# Self-Test: Designing a Minibinder Against an L7Ae/L30e/S12e/Gadd45 Domain Protein

The target is a ribosomal protein L7Ae/L30e/S12e/Gadd45 domain-containing protein from Eubacteriales.

Target sequence: MKNPKIDAYIGFAARSRNCLGGFTGVEGAIKSKKAKLVIGDVLLKENTREKLQRMCQMHGVPIIYLEEPGSAAGKHNNLCLAILDHGLAQAIRKAYEAQGVKHDGKDR

Starting binder, 75 residues: SIEELFDILLQAEDDEEFDRAMREIAEQYDFEEVERLADEFLESLEEEGDSEESRRIRKILIRLFIFLMDEQDDQ

Every structure and every outcome below is computed from modelled complexes of the target and the binder; none has been measured.

## Step 1: G49P

Q: Gly49 of the binder sits in the loop between helix 3 and helix 4. The mutation G49P replaces the most flexible residue with the most rigid one. What happens to predicted affinity?

A: It increases by a large margin, and G49P is carried forward into the incumbent. In the starting model Gly49 has no steady contact with the target, whereas Pro49 rests against the target's Arg17. Glycine has no side chain to offer, so a likely reason is that proline adds contact surface and also stiffens the loop.

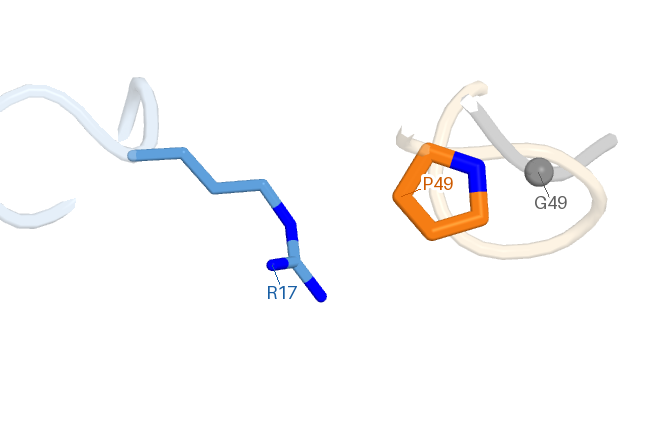
Close-up of G49P with the target's Arg17; the old side chain is gray, the new one orange and the target residue blue. These views use one predicted model apiece and draw its polar contacts as dashes; only those that persist from model to model count as bonds in the text.

## Step 2: E35L

Q: Glu35 lies on helix 3 of the binder. The mutation E35L swaps a negative charge for a greasy side chain. Does the design gain or lose?

A: Neither, to any clear degree: E35L is predicted to be harmless, and the incumbent stays as it was. Glu35 forms a salt bridge with the target's Arg15. Leu35 gives that up and nestles against the target's Phe12 instead. The even result probably reflects a trade of one suitable contact for another, charge pairing for nonpolar contact.

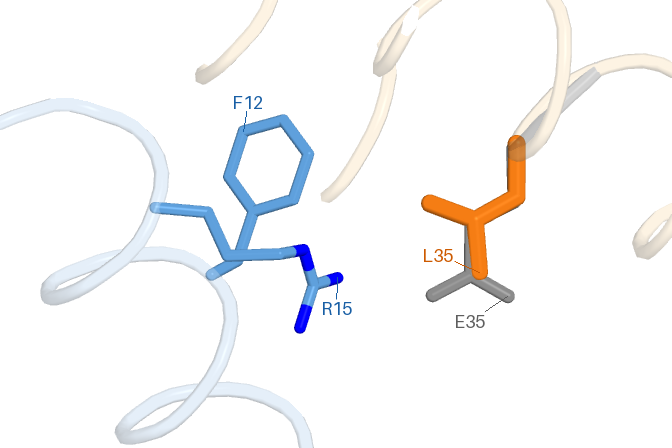
Close-up of E35L with the target's Phe12 and Arg15.

## Step 3: E35K and E46R

Q: Two acidic residues on helix 3 of the binder, Glu35 and Glu46, become basic together. How does this double charge reversal fare?

A: It is expected to hurt badly, and it is not kept. In the incumbent, Glu35 pairs with the target's Arg15 and Glu46 with its Arg17. Lys35 finds no steady partner, and Arg46 keeps only a hydrogen bond from its backbone to Arg17. Pro49 also loses its contact with Arg17. Positive side chains facing two arginines should repel them, which fits the loss, though the pair does not show which mutation costs more.

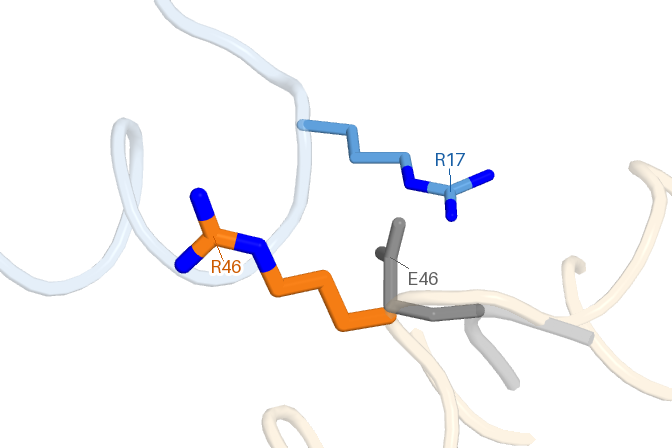
Close-up of E46R with the target's Arg17.

## Step 4: L61A and F65Y

Q: Both residues lie on helix 4 of the binder. L61A trims a side chain, while F65Y adds a hydroxyl to an aromatic ring. What does the pair do?

A: The variant comes out far behind in the prediction, so the incumbent stands. There, Leu61 only grazes the target's Phe12, while Phe65 lies against Ala8, Tyr9 and Phe12. With both changes, the model no longer places the binder reliably, so the new contacts cannot be read. Lost nonpolar bulk at 61 and added polarity at 65 are both plausible causes, and this step cannot separate them.

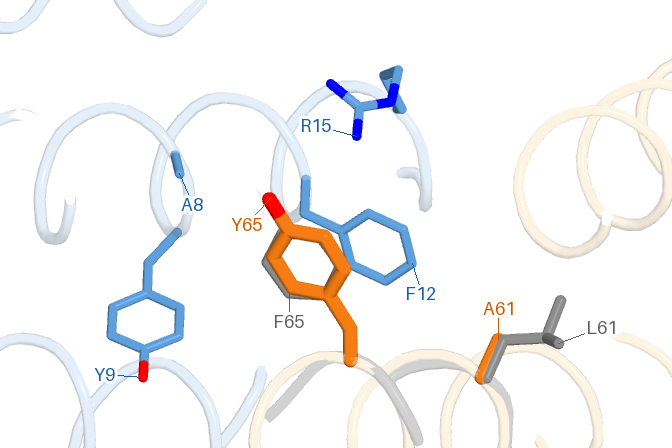
Close-up of L61A and F65Y with the target's Ala8, Tyr9, Phe12 and Arg15.

## Step 5: E46D

Q: Glu46 on helix 3 of the binder becomes aspartate, which keeps the negative charge but shortens the side chain. Is the charge enough?

A: Not according to the model: E46D is predicted to be harmful, and the incumbent is unchanged. Glu46 holds a salt bridge with the target's Arg17, while Asp46 makes only slight contact with it. The simplest inference is that the shorter side chain reaches the arginine less well.

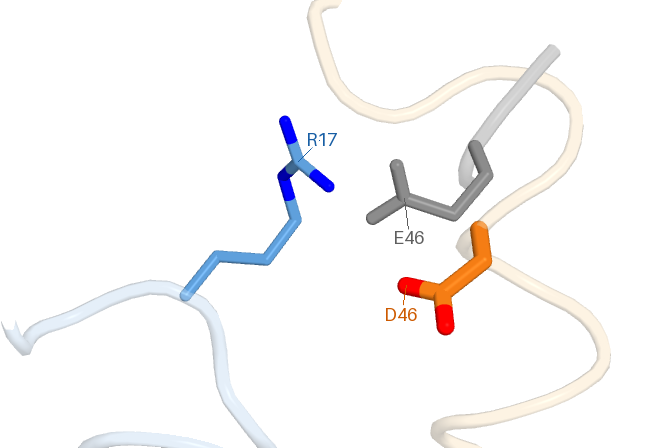
Close-up of E46D with the target's Arg17.

## Step 6: F65W and D73E

Q: On helix 4 of the binder, F65W enlarges an aromatic side chain and D73E lengthens an acidic one. Do these two conservative mutations help?

A: Predicted affinity decreases sharply, and neither mutation is carried forward. Yet the listed contacts look the same before and after. Residue 65 still touches the target's Ala8, Tyr9 and Phe12, and residue 73 still touches Lys5 and pairs with its charge. The contacts therefore do not explain the loss. The larger size of tryptophan may be a poor fit, but that is only a guess, and D73E could share the blame.

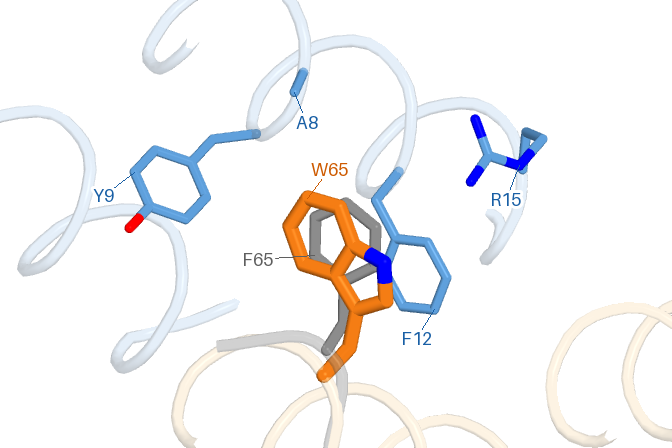
Close-up of F65W with the target's Ala8, Tyr9, Phe12 and Arg15.

## Step 7: I62V and D70E

Q: Two more helix 4 residues of the binder change together: I62V removes one carbon, and D70E adds one. Where does the prediction land?

A: This variant comes out plainly ahead in the prediction and becomes the incumbent, which now carries G49P, I62V and D70E. Ile62 touches the target's Phe12, Ser16, Asp85 and Leu88; Val62 keeps only Phe12 and Leu88, the two large nonpolar partners. Asp70 pairs with Lys5, whereas Glu70 has just light contact with Tyr9 and Lys94. Fewer contacts accompany a better outcome, so the contacts do not account for the gain, and neither mutation can claim it alone.

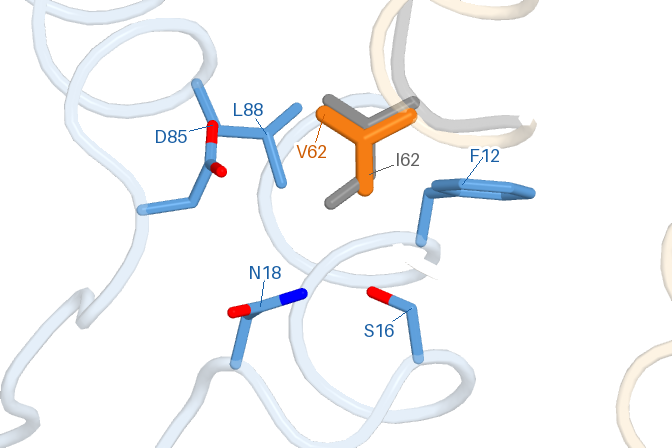
Close-up of I62V with the target's Phe12, Ser16, Asn18, Asp85 and Leu88.

## Step 8: E46Q and P49A

Q: E46Q removes a charge from helix 3 of the binder while keeping a similar size, and P49A replaces the loop proline with alanine. What is the combined effect?

A: The pair is expected to hurt, and the incumbent remains. Glu46 loses its salt bridge with the target's Arg17. Gln46 instead makes hydrogen bonds, from its side chain to the backbone of Arg15 and from its own backbone to Arg17. Ala49 has no steady target contact, whereas Pro49 rests against Arg17. The binder's Arg58 also loses a hydrogen bond to the backbone of Ser16. A neutral side chain is probably a weaker match for Arg17, but the share of each mutation is unknown.

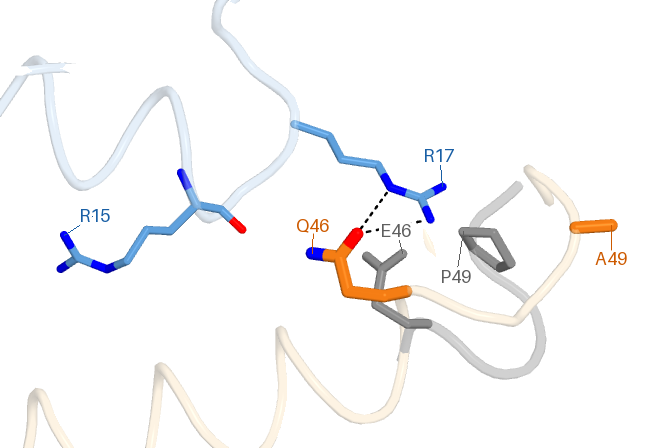
Close-up of E46Q and P49A with the target's Arg15 and Arg17.

## Step 9: D39K and R58Q

Q: D39K reverses a charge on helix 3 of the binder, and R58Q removes one from helix 4. Does the design tolerate this?

A: No, by a wide margin: predicted affinity falls far below that of the incumbent, which is retained. Asp39 pairs with the target's Arg15, but Lys39 puts a like charge beside it, and repulsion is the likely problem. Arg58 touches Ser16 and Arg17 and hydrogen-bonds to the backbone of Ser16; Gln58 keeps only the contact with Ser16. Elsewhere, Glu46 loses its salt bridge with Arg17 and Met69 its contact with Ala8, while Ala38 gains one with Phe12. The two mutations are not separated.

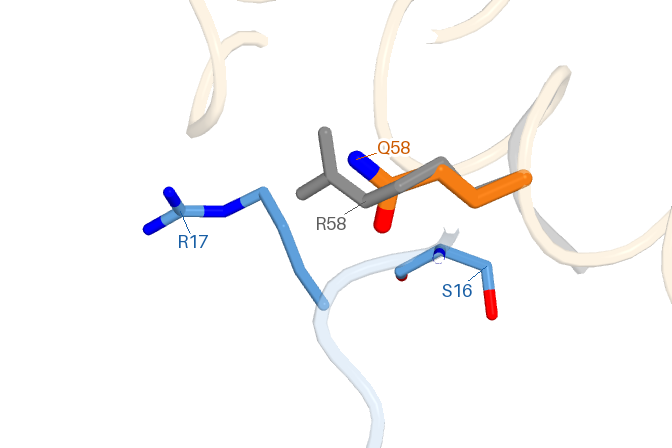
Close-up of R58Q with the target's Ser16 and Arg17.

## Step 10: I66K and E70K

Q: Two lysines are introduced on helix 4 of the binder, one replacing a nonpolar residue and the other an acidic one. How do they score against the incumbent?

A: Far behind it, so both are dropped. Ile66 lies against the target's Gly87 and Leu88, and Glu70 has light contact with Tyr9 and Lys94. With two lysines, the model gives no dependable placement, and no new contacts can be read. A charged side chain suits the nonpolar surroundings of residue 66 poorly, and Lys70 would sit near a target lysine. Either could contribute to the predicted loss.

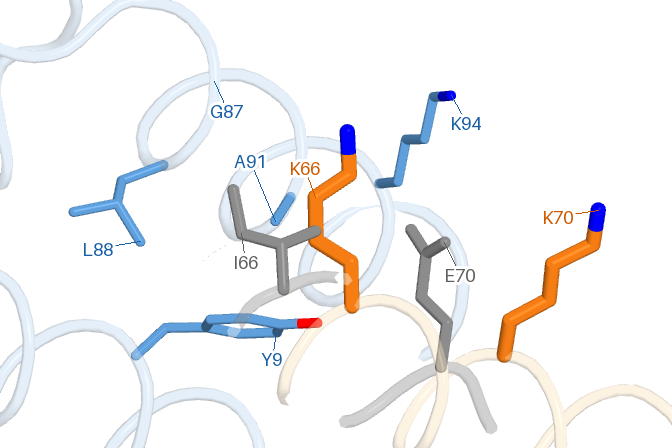
Close-up of I66K and E70K with the target's Tyr9, Gly87, Leu88, Ala91 and Lys94.

## Step 11: E46D on the newer incumbent

Q: E46D on helix 3 of the binder returns, this time alongside I62V and D70E. Does the changed background alter the verdict?

A: It does not: the mutation is again predicted to be harmful, and the incumbent holds. This time Asp46 does keep the salt bridge with the target's Arg17. The losses are elsewhere: Arg58 no longer hydrogen-bonds to the backbone of Ser16, and Asp73 has less contact with Lys5. Both models of E46D favor the longer acid, perhaps because it reaches its partner with less strain, but a salt bridge on its own clearly does not settle the outcome.

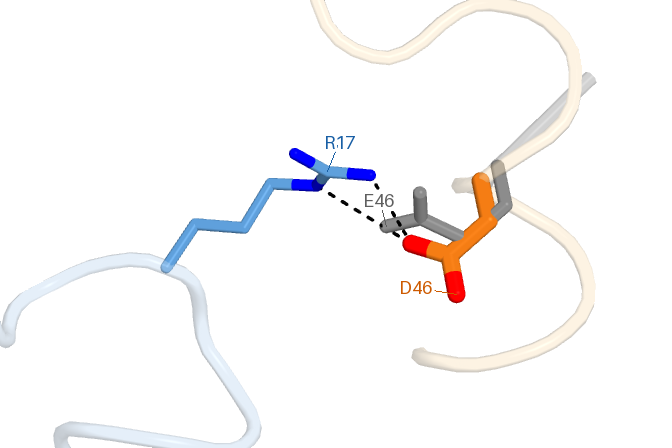
Close-up of E46D, on the newer incumbent, with the target's Arg17.

## Step 12: L42Y and R58H

Q: L42Y puts an aromatic ring on helix 3 of the binder, and R58H swaps one basic residue for a smaller one on helix 4. What does the model make of them?

A: It places the variant far behind, and the incumbent is kept. Leu42 touches the target's Phe12, Arg15 and Ser16; Tyr42 loses Arg15. His58 gains hydrogen bonds to Asn18 and Asp85 but gives up Arg58's contacts with Ser16 and Arg17. Further away, Ala38, Ile66 and Glu70 gain contacts, while Glu46, Pro49 and Met69 lose some. Tyrosine's greater bulk may force this rearrangement, although R58H could equally be involved. New hydrogen bonds evidently do not rescue the prediction.

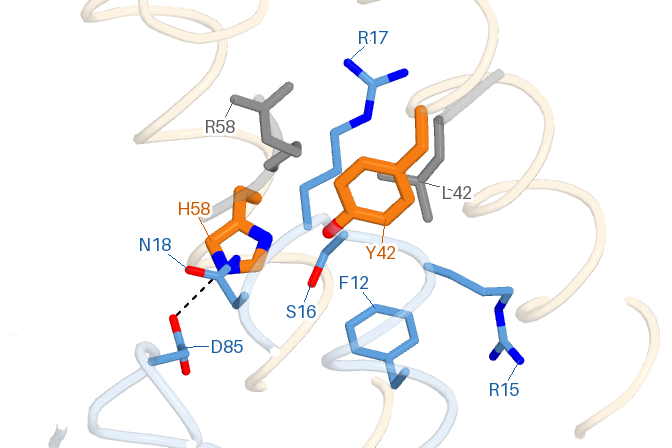
Close-up of L42Y and R58H with the target's Phe12, Arg15, Ser16, Arg17, Asn18 and Asp85.

## Step 13: L61Q and M69L

Q: On helix 4 of the binder, L61Q makes a nonpolar position polar, and M69L exchanges one nonpolar side chain for another. Is the pair tolerated?

A: The pair is predicted to be very harmful, and it is not adopted. Leu61 has slight contact with the target's Phe12, and Met69 lies against Lys5, Ala8 and Tyr9. After the change, the binder has no trustworthy modelled position. The polarity of glutamine is the more obvious suspect, since M69L preserves nonpolar character, but the two were not tested apart.

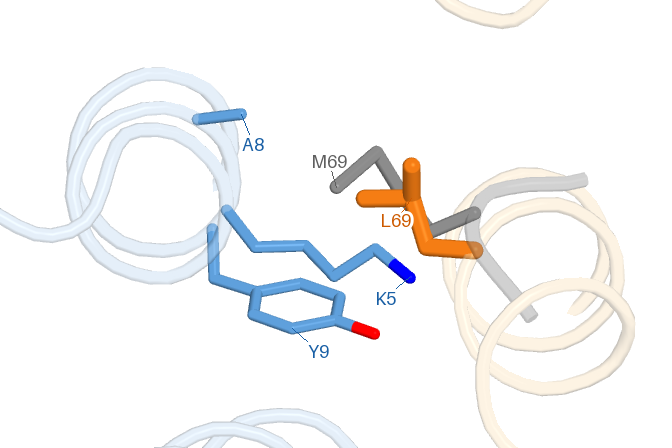
Close-up of M69L with the target's Lys5, Ala8 and Tyr9.

## Step 14: L42E and L61A

Q: L42E brings a negative charge to helix 3 of the binder, near target arginines, while L61A shortens a helix 4 side chain. Can the new charge pay its way?

A: Not in this combination, which is expected to hurt severely; the incumbent stays. Leu42 touches the target's Phe12 and Ser16 as well as Arg15, so glutamate would trade away nonpolar contact with Phe12. The variant's pose is too uncertain to show whether Glu42 pairs with an arginine. As L61A is present too, the loss cannot be assigned to L42E.

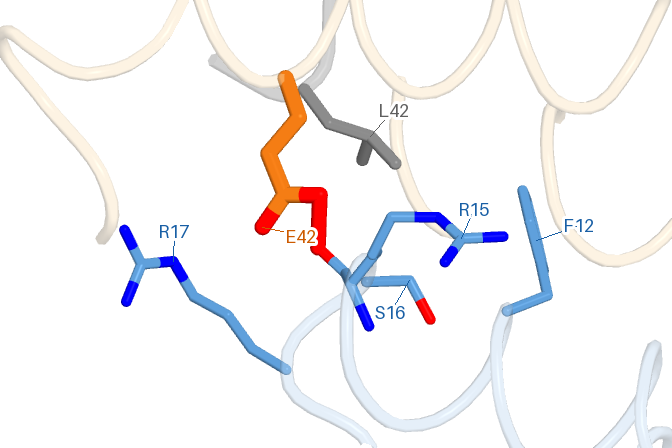
Close-up of L42E with the target's Phe12, Arg15, Ser16 and Arg17.

## Step 15: I60S

Q: Ile60 is on helix 4 of the binder. I60S replaces it with a small polar residue. Does that matter?

A: Hardly: predicted affinity stays about level, and the incumbent is not replaced. Neither Ile60 nor Ser60 has a steady target contact. Around them, the binder's Asp50 gains a salt bridge with the target's Arg17, while Pro49 loses its contact with Arg17 and Arg58 its hydrogen bond to the backbone of Ser16. These gains and losses may roughly cancel.

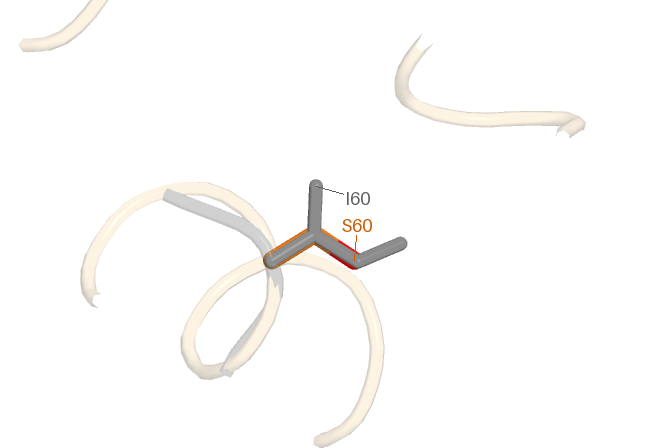
Close-up of I60S, where no target residue is close enough to be drawn.

## Step 16: R63A

Q: R63A removes a long, positively charged side chain from helix 4 of the binder. What follows?

A: The variant falls behind in the prediction, so Arg63 remains in the incumbent. Neither Arg63 nor Ala63 makes a steady contact with the target, and no other contact changes. The interface offers no explanation. An effect within the binder itself is possible, but nothing here demonstrates one.

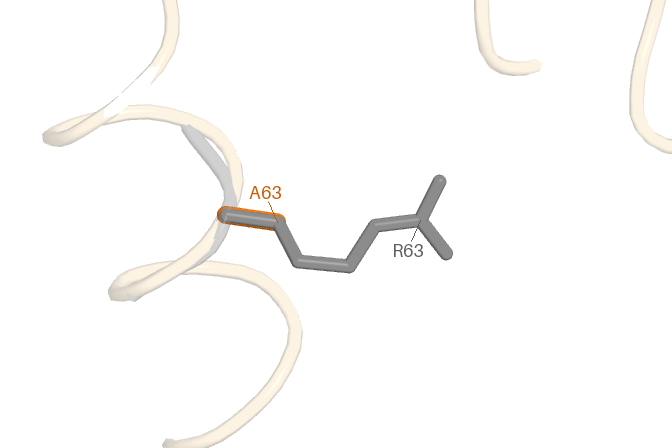
Close-up of R63A, where no target residue is close enough to be drawn.

## Step 17: L61A alone

Q: L61A has appeared twice with a partner mutation. What does it do to helix 4 of the binder by itself?

A: On its own it is predicted to be severely harmful, and the incumbent keeps Leu61. Oddly, Ala61 contacts the target's Phe12 more firmly than Leu61 does, while Glu46 loses its salt bridge with Arg17. Direct contact at residue 61 therefore cannot explain the drop. Leucine's larger nonpolar side chain may matter more for holding the binder in shape than for touching the target.

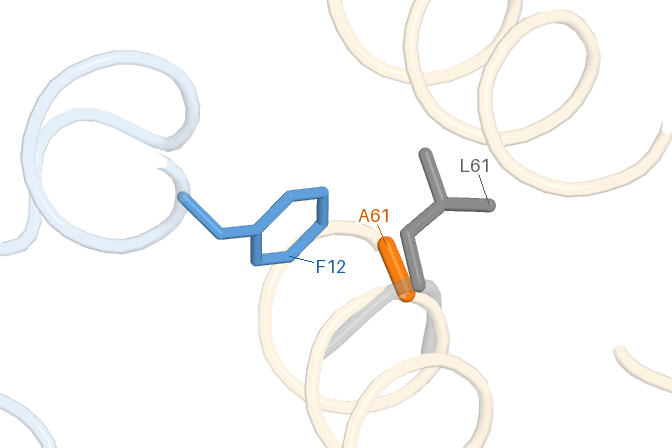
Close-up of L61A with the target's Phe12.

## Step 18: V34S and E48D

Q: V34S makes a helix 3 residue of the binder polar, and E48D shortens an acidic residue in the loop. Neither faces the target closely. Can they matter?

A: In the prediction they do: the pair is expected to help, and it joins the incumbent. None of the four side chains, old or new, has a steady target contact, and the rest of the interface is unchanged. The contacts do not say why the variant improves, or which mutation is responsible.

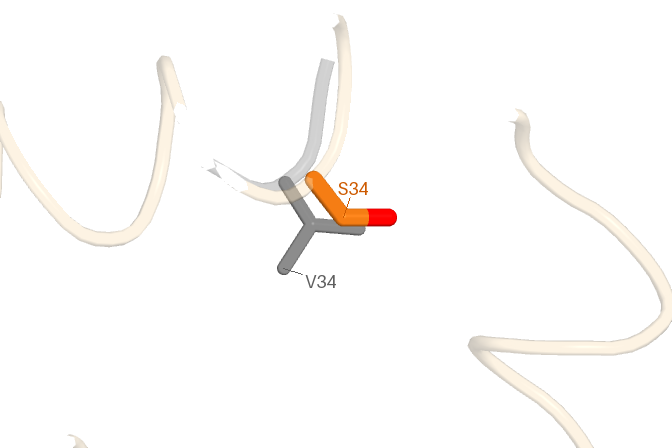
Close-up of V34S, where no target residue is close enough to be drawn.

## Step 19: A38I

Q: A38I enlarges a small nonpolar residue on helix 3 of the binder. Is extra bulk useful here?

A: It makes no clear difference to predicted affinity, and the incumbent keeps Ala38. Ala38 has no steady target contact, while Ile38 reaches the target's Phe12. In exchange, Asp39 loses some contact with Arg15, though not its salt bridge. The added nonpolar contact may simply be offset by that loss.

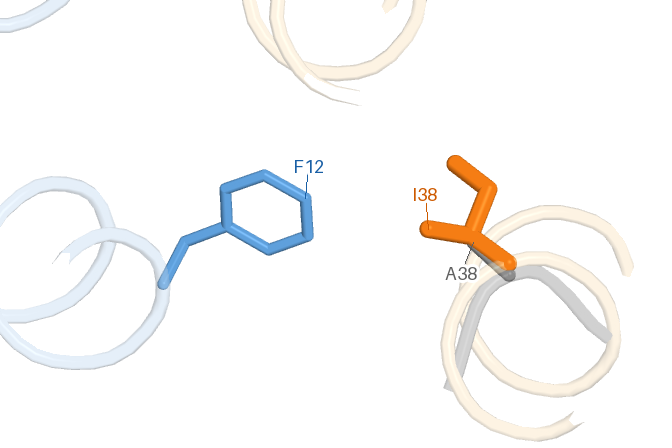
Close-up of A38I with the target's Phe12.

## The final design

The best design overall carries G49P, I62V, D70E, V34S and E48D, and its predicted affinity is far above that of the starting binder.

Final binder: SIEELFDILLQAEDDEEFDRAMREIAEQYDFEESERLADEFLESLEEDPDSEESRRIRKILVRLFIFLMEEQDDQ

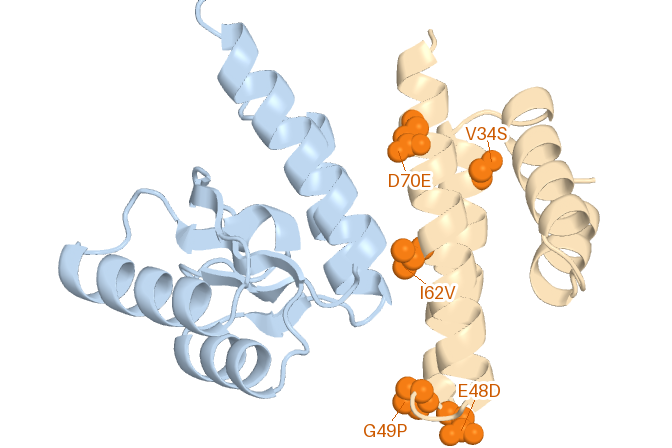
The whole final complex, with the target in pale blue, the binder in pale orange and the side chains that differ from the start as orange spheres.

## What this target wants from a binder

Q: Which positions carry the interface, and what should each one hold?

A: The predictions favor two kinds of surface side by side. On helix 3, acidic residues answer the target's arginines: Glu35 and Asp39 pair with Arg15, and Glu46 pairs with Arg17. Position 46 is the best tested, and glutamate is preferred to aspartate in both backgrounds. Position 35 is more forgiving, since leucine does about as well there. On helix 4, Asp73 pairs with Lys5.

The nonpolar side chains Leu42, Val62, Phe65, Ile66 and Met69 cover Phe12, Leu88, Ala8, Tyr9 and neighboring residues. Leu61 belongs with them even though it has little target contact, because L61A is harmful by itself. In the loop, Pro49 is strongly favored over glycine.

Q: What is best avoided?

A: Basic residues facing Arg15 and Arg17 are poor choices in the predictions, as are lysines at positions 66 and 70, although each of these was tried only in a pair. Changes at 42, 58, 65 and 69 also accompany large losses, but always with a partner mutation, so keeping the present residues is the cautious choice rather than a proven rule. Finally, contacts are an incomplete guide: R63A hurts and V34S with E48D helps without altering any of them, so positions away from the target deserve testing too.